Designing a helical minibinder against a bacterial periplasmic protein

A surface that mixes hydrophobic side chains, exposed backbone and charges poses a chemical problem: a binder must bury the greasy parts while replacing the hydrogen bonds that polar groups lose along with their water. The target, a bacterial periplasmic protein, presented such a surface across a helix, several strands and their neighboring loops. Every structure and effect reported here came from computational prediction, not measurement.

Target sequence: MSKIFALIALLTALVFAKEPNFDPSSVHIFELKKDEWARVFITEKRTQRVETFDFRWTLFDSTNITVQSFFRRYPRQMVFSLRQGQNTYMQRVLPDFTMPPNESVSLYISFIDFKDKKAHFRVALLDESKRVDVGFRDPDEAK

Starting binder, with 64 residues and two helices: GPSPAEVEDIIRSLMRMFMKALRRFLASPPDDDEQDARDLSEMYNIGRMLLYFMRLRARQRAQQ

Computed backbone of the complex, before any changes:
Amino acid sequence: MSKIFALIALLTALVFAKEPNFDPSSVHIFELKKDEWARVFITEKRTQRVETFDFRWTLFDSTNITVQSFFRRYPRQMVFSLRQGQNTYMQRVLPDFTMPPNESVSLYISFIDFKDKKAHFRVALLDESKRVDVGFRDPDEAK
Amino acid sequence: GPSPAEVEDIIRSLMRMFMKALRRFLASPPDDDEQDARDLSEMYNIGRMLLYFMRLRARQRAQQ
Repeated sequence: MSKIFALIALLTALVFAKEPNFDPSSVHIFELKKDEWARVFITEKRTQRVETFDFRWTLFDSTNITVQSFFRRYPRQMVFSLRQGQNTYMQRVLPDFTMPPNESVSLYISFIDFKDKKAHFRVALLDESKRVDVGFRDPDEAK
Repeated sequence: GPSPAEVEDIIRSLMRMFMKALRRFLASPPDDDEQDARDLSEMYNIGRMLLYFMRLRARQRAQQ
């Protein structure tokens, strides 16, 4: 009973929800060759503490791509798919325990295409309270 | 901006994430209020992202 009430409240909140406001500088597309590292810099404005979120892909079998990532020295393996709707993952960057809950900061990583031996990833930061500065570093490639 | 094919894939992935959070919320024991709050918060944020991309899809379709 209480779970049903909570879901009704959730649906009501979504009806009146404001769209996420993505700053153009908070979205980036990485085009990565196998084993190339993408890096996202996240600097908390209040503390000036810098964190990095790093990722690379290691295997692609025409549909599924295996990604290794590191955040705060915490490794994770993820499998993205261009099929079956599994192309986006979320990494929470700052906690949602500060008021209100929509004050959390998150990265959304989407695998969007594979062509010319490069995997294309869209990384977007959701940071409605402007708690961080974000930076993106493409891998250093010979030109 | 993202192609129509990219937008479709993003919507499907966000829906899968939403359903996973919903199933976890429904399956949790009644006395785990912290986990329930995290699941509801996750569903809310994913839902806002879904609405954004579904509206983007509608705009793209109107331009074709």

Each replacement was made in the binder, and each mutant was built from, and compared with, the best design so far.

1. The p.Pro2Lys replacement changed a loop proline that rested against target Arg122. Following it, predicted binding to the target was reduced. The mutant could not be placed reliably, but lysine may have brought an unwelcome positive charge near the arginine.

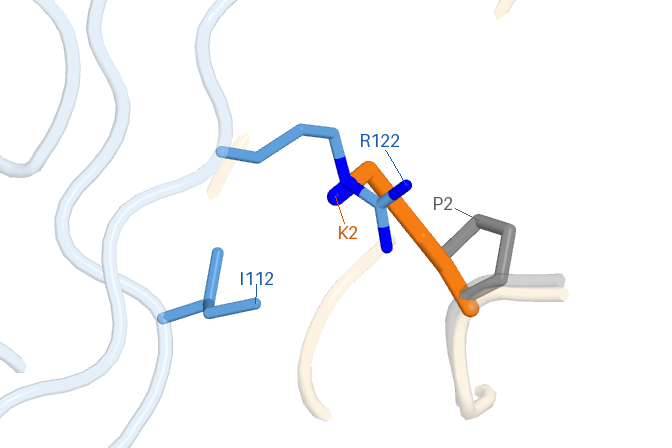
The p.Pro2Lys mutant on the earlier pose near target Ile112 and Arg122, with the old side chain gray, the new one orange and target residues blue. Dashes in these pictures mark polar contacts in a single prediction; a bond that most other predictions lack is treated as absent in the text.

2. In p.Glu6Arg/p.Asp9Tyr, both on the first helix, the old glutamate had lain against target Ile112 and formed a salt bridge with Arg122, while the aspartate had grazed target Leu82 and Asn87. The mutant showed poorer predicted binding. No dependable pose emerged. Charge reversal beside target Arg122 was a plausible cause, although the tyrosine may have contributed.

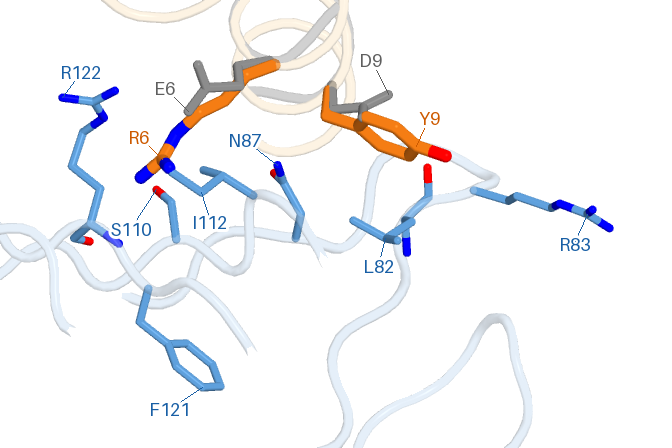
The p.Glu6Arg/p.Asp9Tyr mutant on the earlier pose, near target Leu82, Asn87, Ile112 and Arg122.

3. The p.Arg12Thr/p.Met17His mutant replaced an arginine with no steady partner and a methionine that touched target Thr88. The prediction was called worse. Its placement was uncertain; perhaps polar, rigid histidine fitted less well than methionine, or branched threonine weakened the helix.

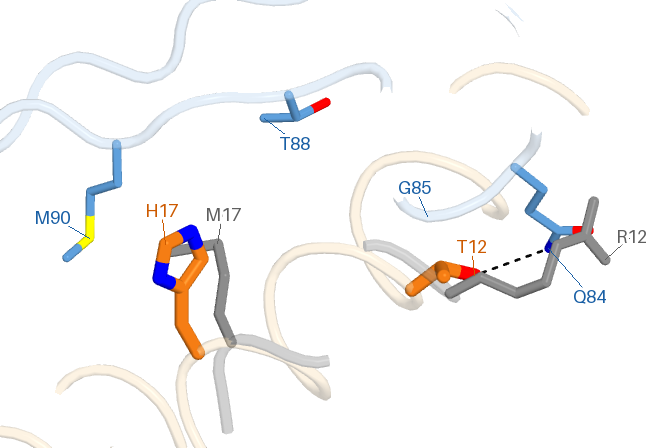
The p.Arg12Thr/p.Met17His replacements with target Gln84, Gly85, Thr88 and Met90.

4. The p.Met17Ile replacement changed only that methionine beside target Thr88. Following it, modelled binding was reduced. Isoleucine still met target Thr88 and reached Tyr108, and binder Ile46 and Phe53 gained contacts. However, binder Glu6 left target Ile112, and binder Ser13 lost its contact with target Gln86 and its hydrogen bond to the Asn87 backbone. The branched side chain probably unsettled the first helix.

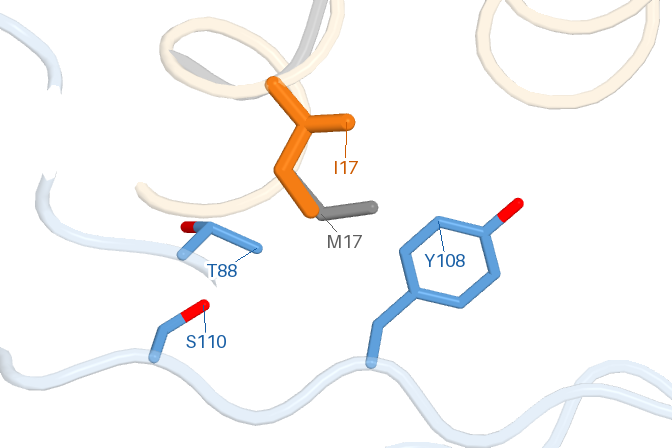
The p.Met17Ile replacement near target Thr88, Tyr108 and Ser110, with the old binder laid onto the new pose.

5. With p.Glu6Tyr, an aromatic ring replaced the glutamate that met target Ile112 and Arg122. The mutant showed poorer computed binding. It had no trustworthy pose. Like arginine, tyrosine removed the negative charge, suggesting that the salt bridge mattered.

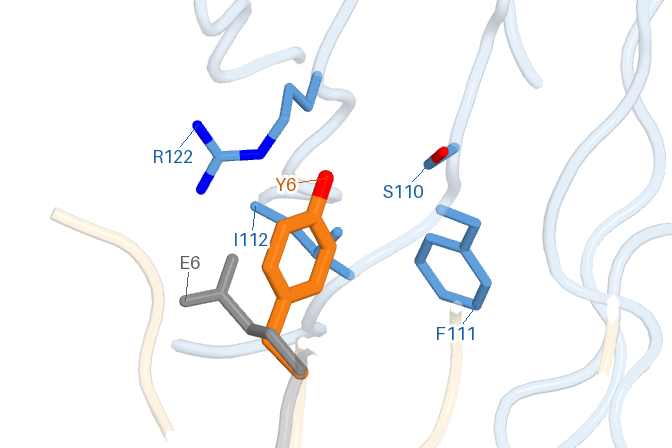
The p.Glu6Tyr mutant on the earlier pose, near target Ser110, Phe111, Ile112 and Arg122.

6. The p.Ser13Leu replacement removed a serine that nestled against target Gln86, Asn87 and Thr88, hydrogen bonding to the Asn87 side chain and the backbone of Asn87 and Thr88. The computed call was worse. The binder shifted, leucine settled on target Tyr89 and Met90, and binder Met49 lost target Tyr108. A larger side chain without a hydroxyl apparently could not occupy the polar niche.

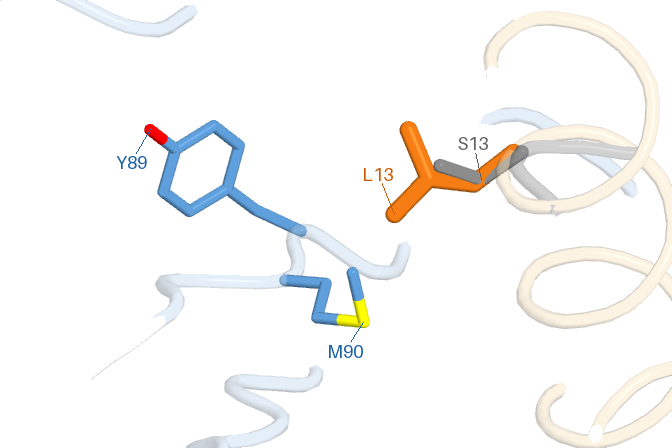
The p.Ser13Leu replacement near target Tyr89 and Met90, with the old binder laid onto the new pose.

7. The p.Ile10His mutant changed an isoleucine that only brushed target Asn87, Thr88 and Ser110. Following this replacement, predicted binding was reduced. No reliable arrangement was found, and the faint original contacts did not explain the loss.

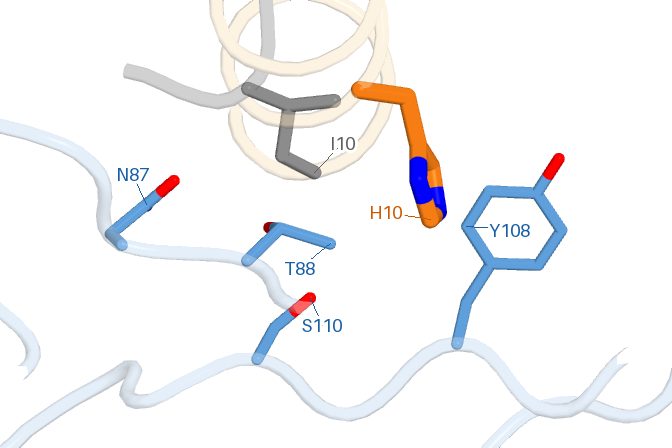
The p.Ile10His replacement with target Asn87, Thr88, Tyr108 and Ser110.

8. The p.Ser13Gly replacement deleted the side chain of the serine bonded to target Asn87 and Thr88. The mutant showed poorer modelled binding. Its pose was unresolved. Since both a larger and a smaller residue fared worse, the hydroxyl was probably valuable, although glycine may also have loosened the helix.

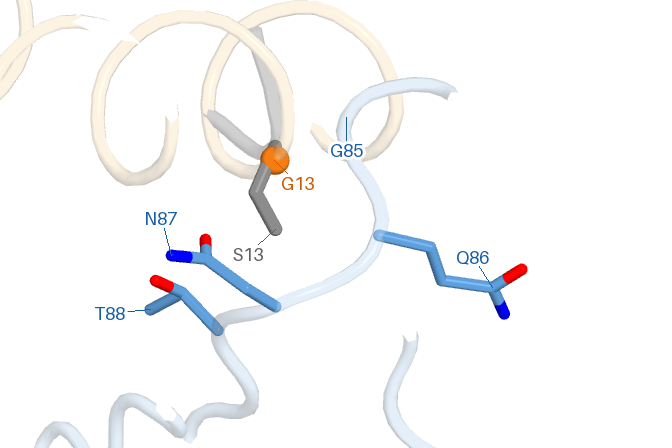
The p.Ser13Gly mutant on the earlier pose, near target Gly85, Gln86, Asn87 and Thr88.

9. The p.Glu6Asp/p.Asp36Leu mutant shortened the acid paired with target Arg122 and removed a second-helix aspartate that skimmed target Lys3. The prediction came out worse. The binder could not be positioned with confidence. Reach may have mattered as well as charge at binder position 6, but losing the acid near target Lys3 was another possible cause.

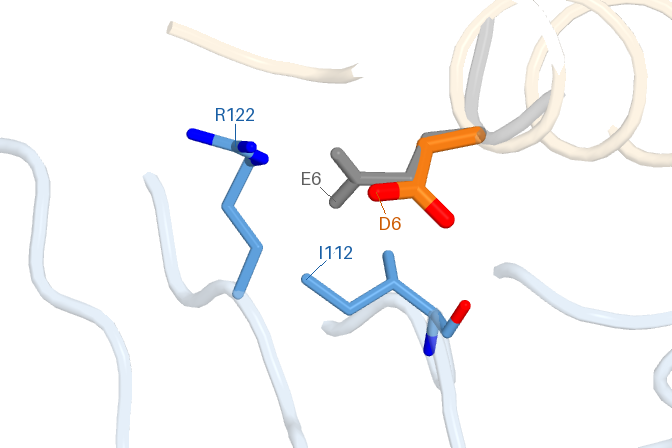
The p.Glu6Asp replacement on the earlier pose, near target Ile112 and Arg122.

10. In p.Asp9Met/p.Gly47Tyr, the old aspartate had scarcely reached target Leu82 and Asn87, and the glycine had only grazed target Leu14. Following these replacements, predicted binding was enhanced, and the mutant displaced the starting binder as the best design so far. Methionine packed against target Leu82 and Asn87, tyrosine covered target Leu14 and Ala17, and binder Asp36 gained a salt bridge to target Lys3. Filling gaps beside hydrophobic residues probably helped, though neither replacement could be credited alone.

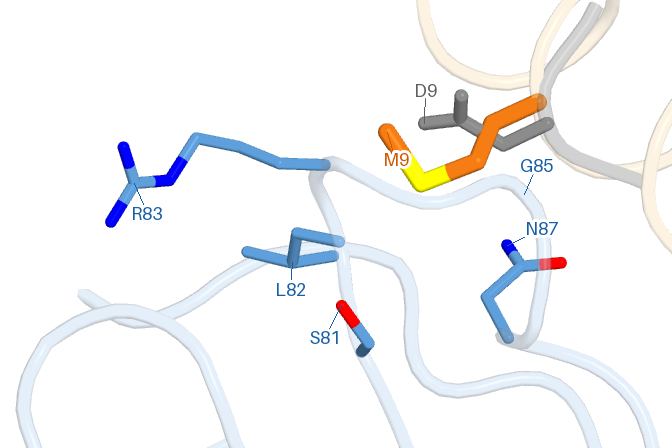
The p.Asp9Met replacement with target Ser81, Leu82, Arg83, Gly85 and Asn87.

11. The p.Leu40Trp/p.Tyr44Phe mutant altered residues facing the target helix, where the leucine touched Leu10 and the tyrosine touched Ala13, Leu14 and Ala17. It showed far poorer predicted binding. No credible pose remained. Tryptophan may have crowded the helices, or the tyrosine hydroxyl may have been missed.

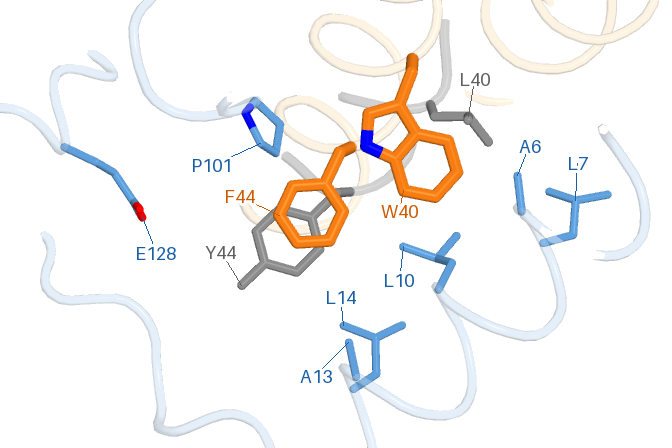
The p.Leu40Trp/p.Tyr44Phe replacements with target Leu10, Ala13, Leu14 and Pro101.

12. The p.Tyr44Asp/p.Asn45Thr mutant replaced the same tyrosine on the target helix and an asparagine lying against target Leu126. The computed call was far worse. Its geometry was uncertain, but exchanging a broad ring for a short acid beside nonpolar residues was probably costly. The effect of threonine could not be separated.

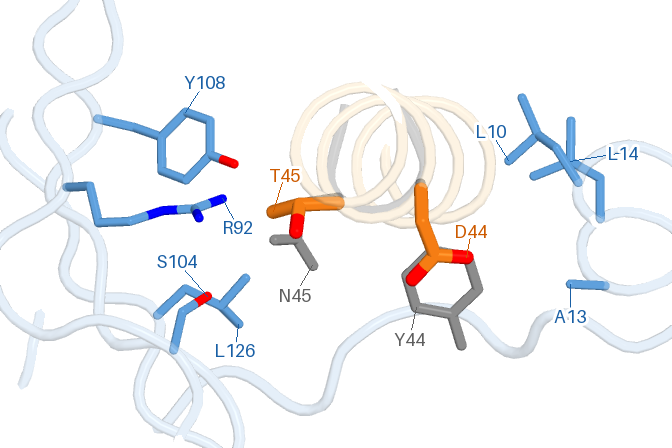
The p.Tyr44Asp/p.Asn45Thr replacements with target Ala13, Leu14, Arg92 and Leu126.

13. In p.Arg48Gln/p.Leu51Ile, the old arginine had paired with target Glu128, touched Pro20 and hydrogen bonded to the Lys18 backbone; the leucine had covered target Ala17, Lys18 and Glu19. Following these replacements, modelled binding was greatly reduced. The mutant lacked a dependable pose. Shorter, neutral glutamine could not keep the salt bridge, a likely cost, although isoleucine may also have disturbed packing.

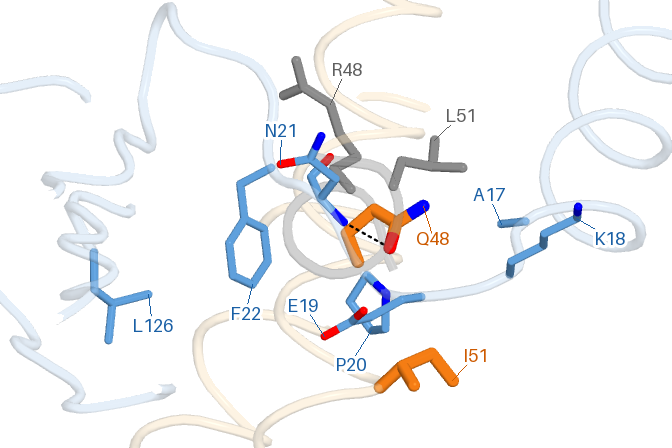
The p.Arg48Gln/p.Leu51Ile replacements with target Ala17, Lys18, Glu19 and Pro20.

14. The p.Leu40Val/p.Glu42Asp mutant shortened a leucine on target Leu10 and a glutamate on target Met90. It showed better predicted binding, and both replacements were carried forward. Each residue kept its partner, the aspartate added a salt bridge to target Arg92, and binder Tyr44 gained a hydrogen bond to target Asn102. Binder Arg24 and Arg38 also approached target Arg92, a possible source of repulsion. Together, the shorter side chains may have allowed a closer fit.

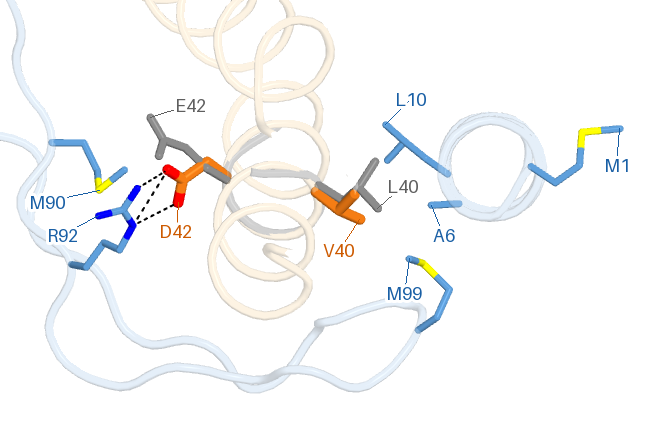
The p.Leu40Val/p.Glu42Asp replacements with target Ala6, Leu10, Met90 and Arg92.

15. The p.Asn45Glu replacement changed an asparagine that by then hydrogen bonded to target Ser104 and the Pro101 backbone. The prediction was called better, making this mutant the best design so far. Glutamate formed a salt bridge with target Arg92, hydrogen bonded to Ser104, Ser106 and Tyr108, and lay against Tyr108 and Leu126. Binder Arg24 and Arg38 no longer held their charges near target Arg92, while binder Leu14 lost target Tyr108. A longer side chain ending in a carboxylate apparently suited this cluster of hydroxyls beside a positive charge.

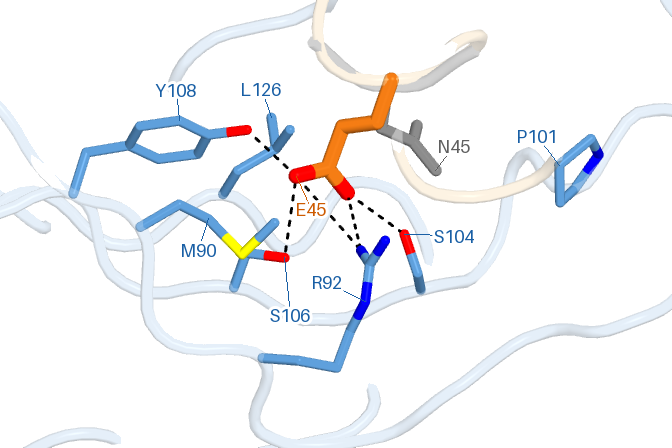
The p.Asn45Glu replacement with target Arg92, Ser104, Ser106, Tyr108 and Leu126.

16. The p.Met9Asp/p.Arg16Gly mutant removed a methionine lying along target Leu82, Arg83, Gln84, Gln86 and Asn87, and an arginine resting on target Gly85 and Gln86. Following these replacements, predicted binding was greatly reduced. Aspartate only grazed target Gln84, and glycine target Gly85. Despite new contacts from binder Ile10 and Met17, binder Glu6 lost target Ile112 and Arg122, and binder Ser13 lost its bond to the target Asn87 backbone. Packing on this loop had probably steadied the first helix.

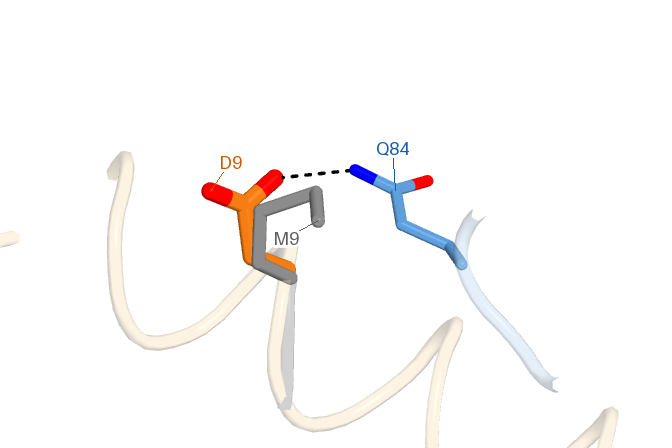
The p.Met9Asp replacement near target Gln84, with the old binder laid onto the new pose.

17. In p.Ile10Tyr/p.Arg48Phe, rings replaced the isoleucine that brushed target Asn87, Thr88 and Ser110 and the arginine that engaged target Lys18, Pro20, Asn102 and Glu128. The mutant showed far poorer computed binding. It could not be placed reliably. Phenylalanine, like glutamine, could not supply the salt bridge, a plausible shared cause, though bulk at binder position 10 may also have hurt.

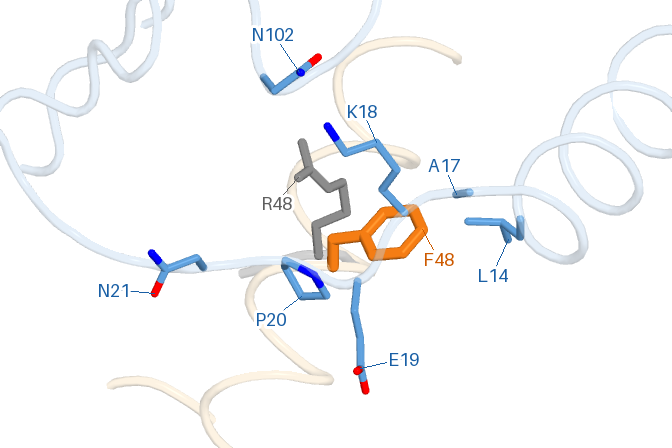
The p.Arg48Phe replacement with target Ala17, Lys18, Pro20 and Asn102.

The best design overall was mutant 15, which carried p.Asp9Met/p.Leu40Val/p.Glu42Asp/p.Asn45Glu/p.Gly47Tyr. Its predicted binding was far better than that of the starting binder, and its interface was modelled with confidence.

Final sequence: GPSPAEVEMIIRSLMRMFMKALRRFLASPPDDDEQDARDVSDMYEIYRMLLYFMRLRARQRAQQ

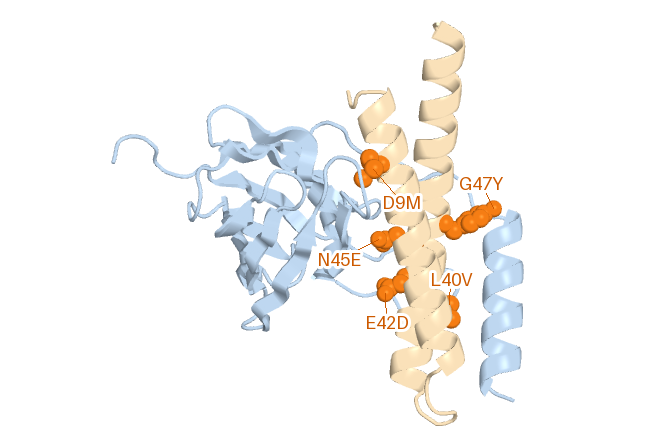
The whole final complex, with the target pale blue, the binder pale orange and side chains that differ from the start as orange spheres.

On the binder's first helix, the predictions favored glutamate at position 6 to reach target Arg122, and a small hydroxyl side chain at 13 to bond with target Asn87 and Thr88. They also favored long, flexible neighbors: Met9 and Arg16 together along the target loop, and methionine over isoleucine at 17.

On the second helix, the clearest preference was for glutamate at 45, facing target Arg92 and the nearby hydroxyls. Evidence from paired replacements also favored a compact hydrophobic residue at 40, aspartate at 42, tyrosines at 44 and 47 against the target helix, and arginine at 48 opposite target Glu128. The predictions argued against positive charge near target Arg122, against removing the binder's salt bridges or the Ser13 hydroxyl, and, less certainly, against rings at binder positions 10 and 40.